# Substitutions in a minibinder against histidinol-phosphate transaminase

The surface this binder covers on histidinol-phosphate transaminase from Amygdaloideae is made largely of loops, with neighboring strands and helices, and mixes aromatic, small polar and charged side chains. The binder is a 78-residue minibinder built mainly of strands.

Target sequence: MVRVGYGAFPLTIIEYLWRAKQPYNVSVAAEVSACAALENPTYLEMVKEALLQERERLYNLVKELPFLNPYPSYSNFILCEVTSGMDAKKLKEDLAKMGVMIRHYNNKELSGYVRISVGKPEHTDVLIDCLKRLS

Starting binder: SREVVVRSEEIGLDWIAREVDGVITVRPDDENDKSTVQVLDVSTYRDSNGEIVYVVDAPVKDENGRIKYLMQLIFRFN

The predicted pose of the binder on its target:
């Protein structure tokens, strides 16, 4: 049997490249990056180290906050339980008012969770600063 | 319906991605692995040959339904 795919890690790297809320056409960049991940292993290796470092940094910074419990991630985002009595949907809404976008799920089983994408180091810094202001 | 085996290099495990009537599901390739996979998001992109590339984001859960970790798989059918 010939394998026709590979795991999450390469696209996690590609989404790291997409993270910016940029003036560029994001869908075209996303399409090229996903295809490059499957077709160009050298490209994947180059971007991999930056993603691994920033994913680890984001995880550790979030773990220090009293109202978020991050799960280990092998993706381009970190799933976090919202704790300390804070409402996950309100957290998303409050961050949006500060210009920071995270994702909340309306699914009942995940309603107490948020998803935080791994981005550029400067985006992580802004996110963490905003989260600290809300604590 | 279609199936493909996808290797997660970072996790070091193989997964079976299956499509039935547009719905993507994922399970461990290892028959002894009792983990379940909750597909949260499916994105599609076209590669340079016009074929569809799938990106699946999914928590992996233990036998008690508790999330162990978050996984992403990238694959084609064909």
């Amino acid at each position: 049997m010939v394998r026709v795919g590979y795991g999450a890690f390469p696209l996690t790297i590609i989404e790291y490249l997409w993270r910016a809320k940029q003036p560029y056409n994001v869908s075209v960049a996303a399409e090229v990056s996903a295809c490059a991940a499957l077709e160009n292993p050298t490209y994947l290796e180059m971007v991999k180290e930056a993603l691994l470092q920033e994913r680890e940094r984001l995880y550790n910074l979030v773990k220090e906050l009293p109202f978020l419990n991050p799960y280990p991630s092998y993706s381009n985002f970190i799933l976090c339980e919202v704790t300390s009595g804070m409402d996950a949907k309100k957290l998303k809404e409050d961050l949006a008012k500060m210009g920071v976008m995270i994702r909340h799920y309306n699914n009942k089983e995940l309603s107490g969770y948020v998803r935080i994408s791994v981005g550029k180091p400067e985006h992580t810094d802004v996110l963490i600063d905003c989260l600290k202001r809300l604590s | 319906s279609r199936e493909v085996v996808v290797r997660s290099e970072e996790i070091g495990l193989d997964w079976i991605a299956r499509e039935v009537d547009g719905v993507i599901t994922v399970r461990p390739d290892d028959e002894n692995d009792k983990s379940t996979v909750q597909v949260l998001d499916v994105s599609t992109y076209r590669d340079s040959n016009g074929e569809i590339v799938y990106v699946v984001d999914a928590p992996v859960k233990d036998e008690n339904g508790r999330i162990k970790y978050l996984m992403q798989l990238i694959f084609r059918f064909n």

All structures and binding effects here, however believable, are computed rather than measured. Each design makes one substitution in the incumbent, the best binder so far, and is compared with it.

## Design 1: Leu70 to Thr

Binder Leu70, in strand 6, forms backbone hydrogen bonds with target Pro72 and Tyr74 and rests against Ser75 and Phe77. What happens with a smaller, polar threonine?

Prediction: Predicted affinity is much higher, and this design becomes the incumbent. Thr70 keeps the backbone bonds, hydrogen-bonds to target Ser73 and Ser75, and contacts Phe77 and Leu79. A compact side chain bearing both a hydroxyl and a methyl probably suits this partly polar site. Elsewhere, binder Leu40 gains contact with target Phe77, and binder Asp47 no longer lies near the like-charged target Glu39.

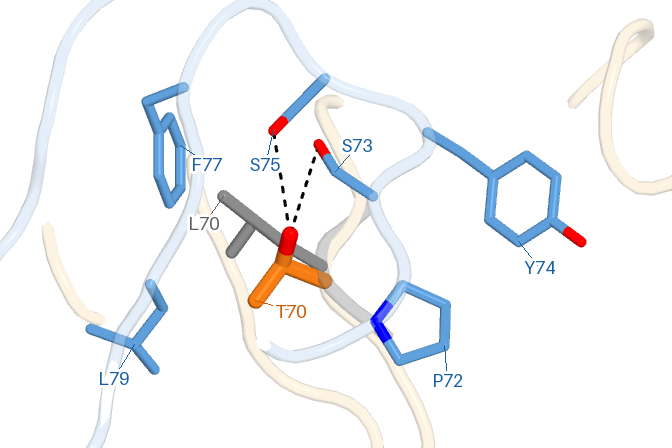
Leu70 (gray) to Thr (orange), with target residues including Ser73, Ser75 and Phe77 in blue. Throughout, dashed lines are the polar contacts of just the one model drawn; the description keeps to bonds found in a majority of the models.

## Design 2: Gln72 to Met

Binder Gln72, also in strand 6, lies against target Ser75 and hydrogen-bonds to Asn76. How does methionine compare?

Prediction: It gives a far poorer predicted binder. Met72 touches target Ser75 and Asn76 and makes a backbone bond with Tyr74, but the hydrogen bond to Asn76 disappears. These surroundings may favor a polar tip.

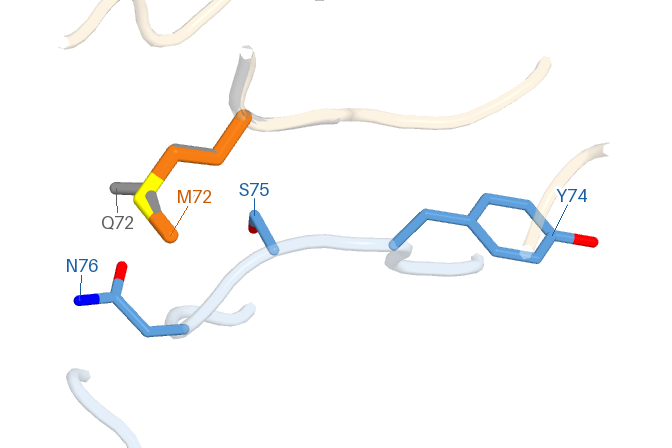
Gln72 to Met near target Tyr74, Ser75 and Asn76, with the old binder laid onto the new pose.

## Design 3: Thr70 to Trp

Binder Thr70 bonds to the target loop from Pro72 to Ser75 and touches Phe77 and Leu79. What does a large aromatic ring do here?

Prediction: Predicted binding is sharply reduced. The binder cannot be placed reliably, so its new contacts are unknown, although crowding is a reasonable guess.

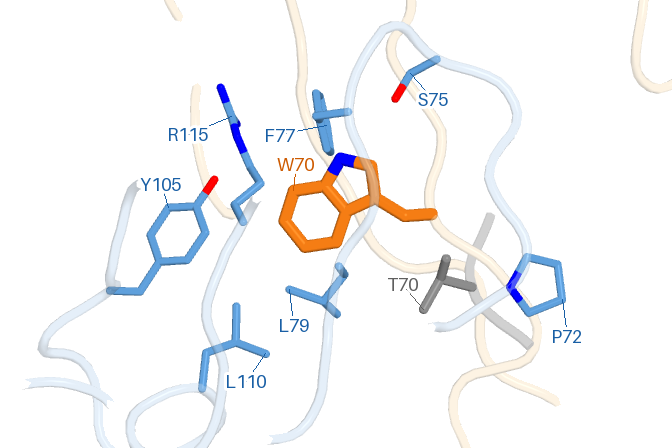
Thr70 to Trp, with target Phe77, Leu79, Tyr105 and Arg115.

## Design 4: Asp41 to Tyr

In strand 4, binder Asp41 forms salt bridges with target Arg103 and Arg115 and a hydrogen bond with Tyr105. What follows from exchanging it for tyrosine?

Prediction: The substitution is predicted to weaken binding. The binder shifts, Tyr41 only grazes target Arg103, and binder Leu40 loses target Phe77. A neutral ring presumably cannot replace a carboxylate between arginines.

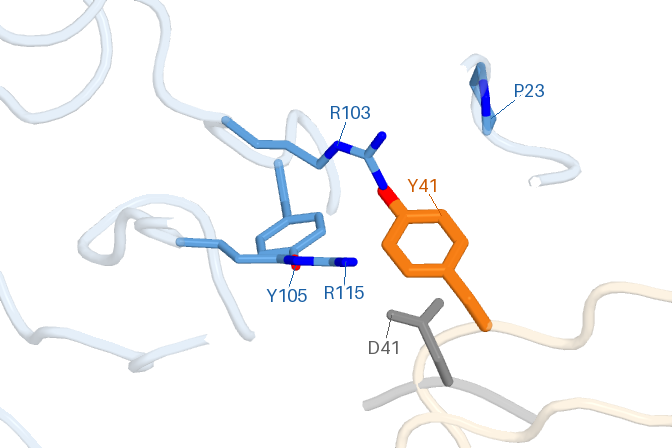
Asp41 to Tyr, with target Arg103, Tyr105 and Arg115.

## Design 5: Glu10 to Tyr

Glu10, in a binder loop, makes a salt bridge with target Arg55 and leans on Tyr74. How does tyrosine fare in its place?

Prediction: It is predicted to be strongly deleterious. Tyr10 settles instead against target Ala8, Phe9, Lys48 and Leu52, which apparently does not repay the loss of the original partners.

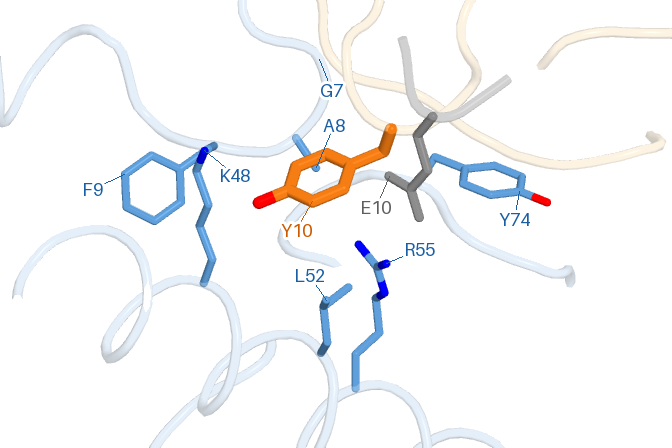
Glu10 to Tyr, with target Phe9, Lys48, Leu52, Arg55 and Tyr74.

## Design 6: Gln38 to Ile

Binder Gln38, in strand 4, hydrogen-bonds to target Glu109. What is the effect of isoleucine, a residue common in strands?

Prediction: Predicted affinity is lower. Ile38 scarcely reaches target Glu109, and the pose moves, with binder Gln72 gaining a hydrogen bond to target Thr12. Placing a branched hydrocarbon beside a carboxylate may be the cost.

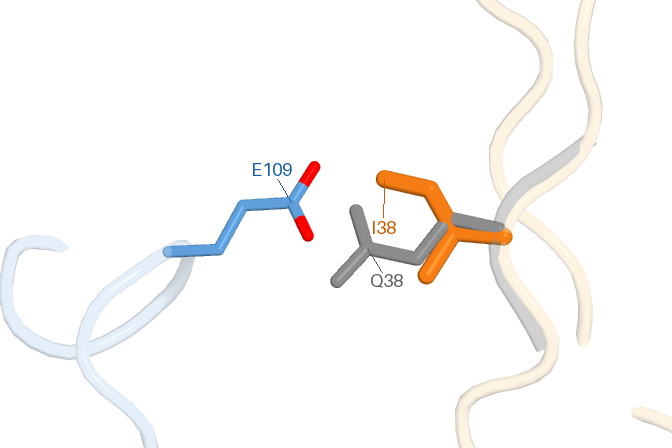
Gln38 to Ile near target Glu109, with the old binder laid onto the new pose.

## Design 7: Ser8 to His

Binder Ser8, in strand 1, has no consistent contact with the target. Does histidine change anything?

Prediction: Predicted binding is improved, and His8 joins Thr70 in the incumbent. The histidine hydrogen-bonds to the backbone of target Tyr74, probably spanning a gap too wide for serine. Binder Thr70 loses its hydrogen bond to target Ser73, suggesting that this bond is dispensable.

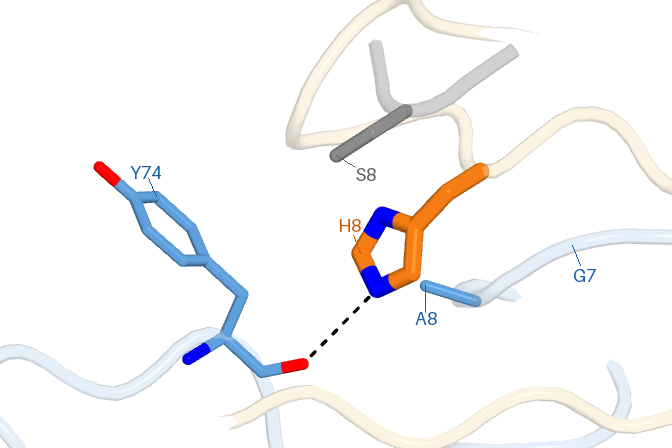
Ser8 to His, with target Gly7, Ala8 and Tyr74.

## Design 8: Glu10 to Asp

Binder Glu10 pairs with target Arg55 and now touches both Phe9 and Tyr74. What happens with the same charge on a shorter side chain?

Prediction: This design is a poorer predicted binder. Asp10 gives up those contacts for a salt bridge with target Lys48. Taken with the tyrosine result, this suggests that reaching target Arg55 and Tyr74 takes glutamate's length as well as its charge.

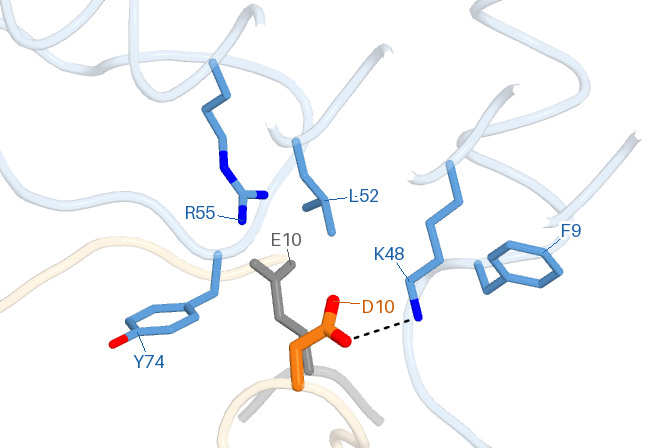
Glu10 to Asp, with target Phe9, Lys48, Arg55 and Tyr74.

## Design 9: Asn78 to Asp

Asn78, at the binder's C terminus, has no lasting partner on the target. Does a negative charge matter here?

Prediction: The substitution is predicted to be neutral. Asp78 likewise finds no partner, so its charge probably has little to act on. The incumbent stays.

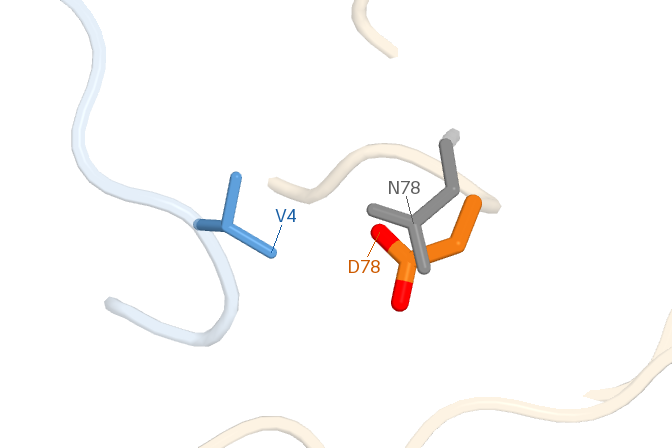
Asn78 to Asp, with target Val4.

## Design 10: Pro59 to Ile

Binder Pro59, in strand 5, lightly brushes target Leu79. How does isoleucine compare?

Prediction: Isoleucine is predicted to strengthen binding and is carried forward with Thr70 and His8. Ile59 sits against target Leu79, though binder Leu40 loses contact with target Leu110. Closer hydrophobic packing is the likely reason, and isoleucine may also suit the strand better than proline does.

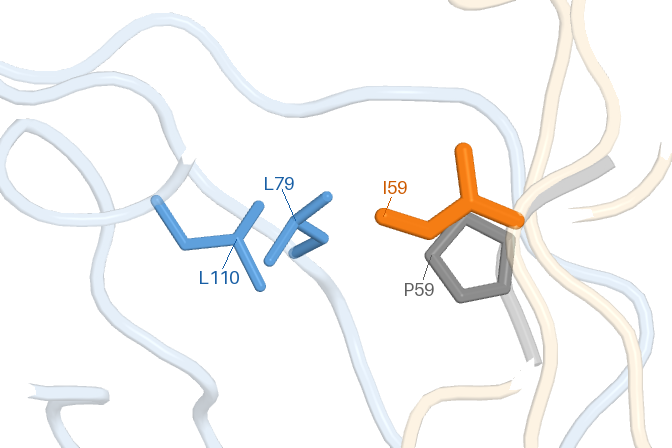
Pro59 to Ile, with target Leu79 and Leu110.

## Design 11: Gln38 to Ser

In this incumbent, binder Gln38 only skims target Glu109 and Leu110. What does shortening it to serine do?

Prediction: Predicted binding is essentially unchanged, and Gln38 stays. Ser38 makes no persistent contact, but there is little to lose. Isoleucine's earlier penalty may reflect its nonpolar bulk, or the hydrogen bond glutamine makes in that earlier incumbent.

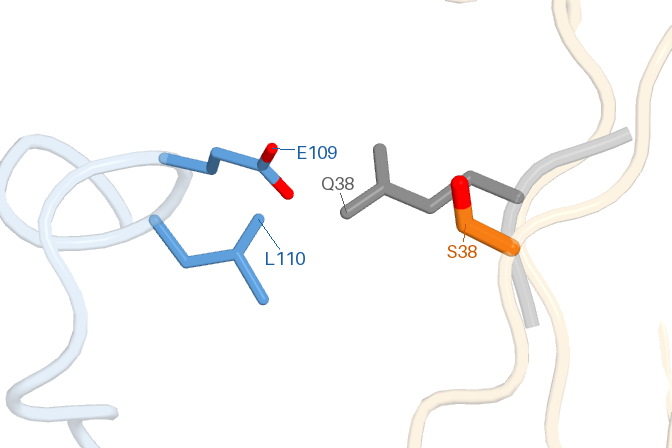
Gln38 to Ser, with target Glu109 and Leu110.

## Design 12: Glu9 to Asp

Binder loop residue Glu9 makes glancing contact with target Gly7. Does the length of this acid matter?

Prediction: Predicted affinity is about the same, so Glu9 remains. Asp9 touches target Gly7 just as lightly, and neither acid appears to contribute much.

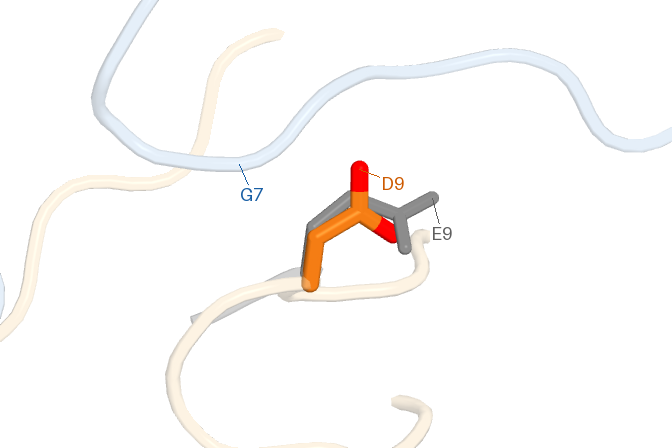
Glu9 to Asp, with target Gly7.

## Design 13: Arg7 to Gln

Binder Arg7, in strand 1, lies close to another positive charge, target Arg3. What comes of a neutral glutamine?

Prediction: The design is a comparable predicted binder and is not adopted. Gln7 removes the like-charge pairing but only brushes target Gly5, Tyr6 and Gly7. Any repulsion may be weak to begin with.

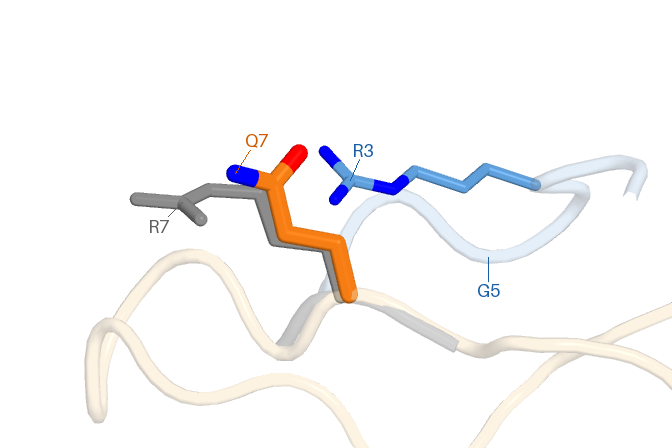
Arg7 to Gln, with target Arg3 and Gly5.

## Design 14: Ile11 to Met

Ile11, in a binder loop, rests on target Tyr74. How does the more flexible methionine fare?

Prediction: The exchange is predicted to be neutral, and Ile11 is retained. Met11 keeps the contact, and binder Met71 also meets target Tyr74. Either hydrophobic side chain seems adequate against this ring.

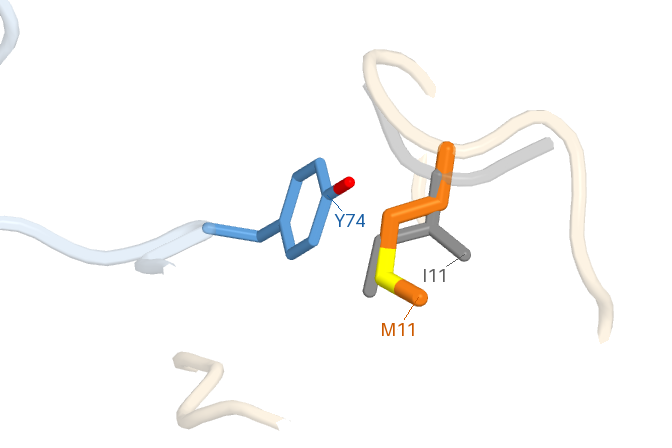
Ile11 to Met, with target Tyr74.

## Design 15: Gln72 to Arg

Binder Gln72 now makes a backbone hydrogen bond with target Tyr74 and contacts Ser75. What does a long, positive arginine do?

Prediction: Predicted binding is effectively unchanged, and Gln72 stays. In a shifted pose, Arg72 keeps those contacts and hydrogen-bonds to target Asn76, but approaches target Arg115. The bond and the repulsion may cancel. Unlike methionine, arginine preserves a polar tip.

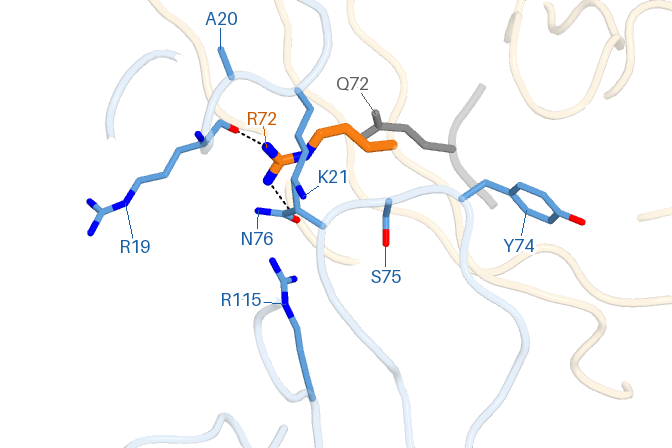
Gln72 to Arg, with target Tyr74, Ser75, Asn76 and Arg115.

## Design 16: Lys68 to Leu

Binder Lys68, in strand 6, has marginal contact with target Pro72. Does a hydrophobic leucine make a difference?

Prediction: Predicted affinity stays level, and the incumbent stands. Leu68 also hardly meets target Pro72, so it probably buries little extra surface.

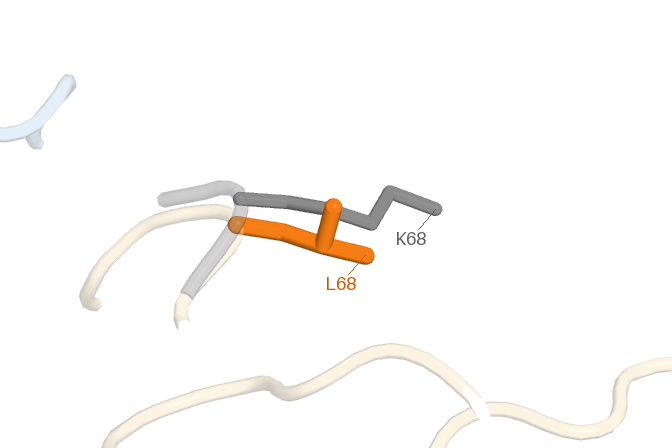
Lys68 to Leu, with no target residue near enough to draw.

## Design 17: Thr70 to Trp

Binder Thr70 retains its backbone bonds to target Pro72 and Tyr74 and its contact with Phe77 and Leu79. How does tryptophan fare with binder His8 and Ile59 present?

Prediction: It is again predicted to weaken binding greatly. Trp70 keeps the backbone bonds, hydrogen-bonds to target Ser75 and spreads over Phe77, Leu79, Tyr105 and Arg115. Binder Leu40 and Ile59 gain target Leu110, but binder Leu40 and Asp57 lose target Phe77. The ring may win its contacts by displacing useful neighbors.

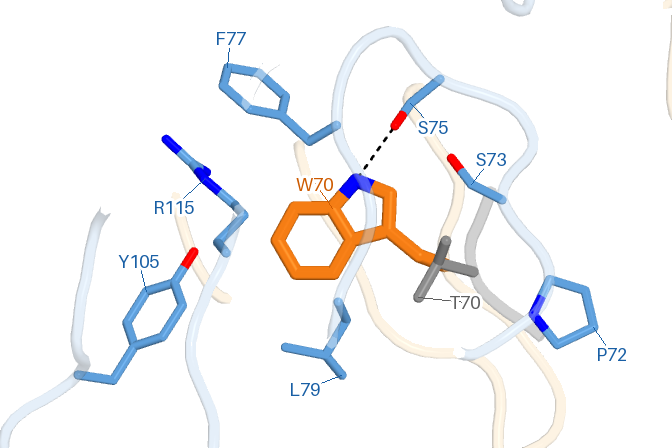
Thr70 to Trp, with target Ser75, Phe77, Leu79, Tyr105 and Arg115.

## Design 18: Val5 to Pro

Binder Val5, in strand 1, touches target Met1 and shares a backbone hydrogen bond with target Val4. What happens with proline, which has no backbone NH?

Prediction: Predicted binding is about the same, and Val5 is kept. Pro5 loses those interactions and merely grazes target Arg3, Val4 and Gly5. The contacts do not explain this tolerance.

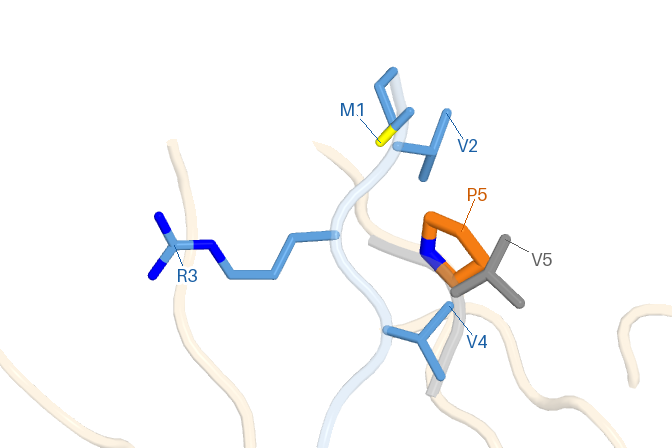
Val5 to Pro, with target Met1, Val2, Arg3 and Val4.

## The resulting binder

Design 10 is the best overall, combining Leu70 to Thr, Ser8 to His and Pro59 to Ile. Its predicted affinity is far higher than that of the start, and its interface is modelled with confidence.

Final binder: SREVVVRHEEIGLDWIAREVDGVITVRPDDENDKSTVQVLDVSTYRDSNGEIVYVVDAIVKDENGRIKYTMQLIFRFN

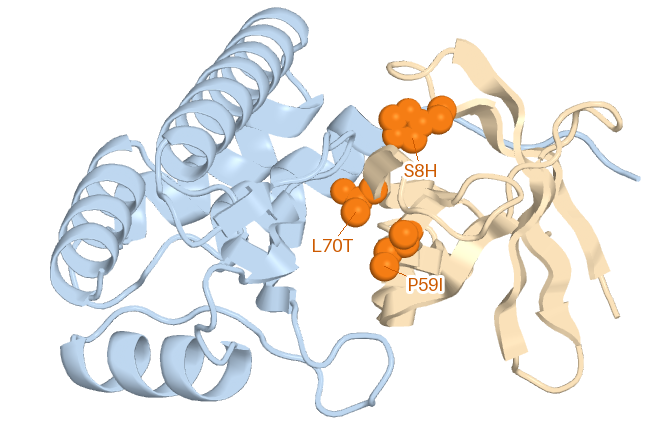
The whole final complex, with the target pale blue, the binder pale orange and side chains that differ from the start as orange spheres.

## What this target wants from a binder

The predictions favor a binder strand that pairs with the backbone of target Pro72 and Tyr74. On that strand they prefer compact threonine at position 70, beside target Phe77 and Leu79, and polar glutamine or arginine at 72. Nearby, they favor isoleucine at binder position 59 against target Leu79, while target Tyr74 is best served by a hydrogen-bonding histidine at binder position 8 and is met equally well by isoleucine or methionine at 11.

They also favor acids facing the target's arginines: binder Glu10 for Arg55, and binder Asp41 for Arg103 and Arg115. Binder positions 5, 7, 9, 68 and 78 tolerate the one substitution tried at each.

The predictions argue against tryptophan at binder position 70, methionine at 72, isoleucine at 38, tyrosine in place of either key acid, and a shorter acid at 10. Added bulk appears to help where it closes a gap, and to hurt where it displaces a well-matched partner.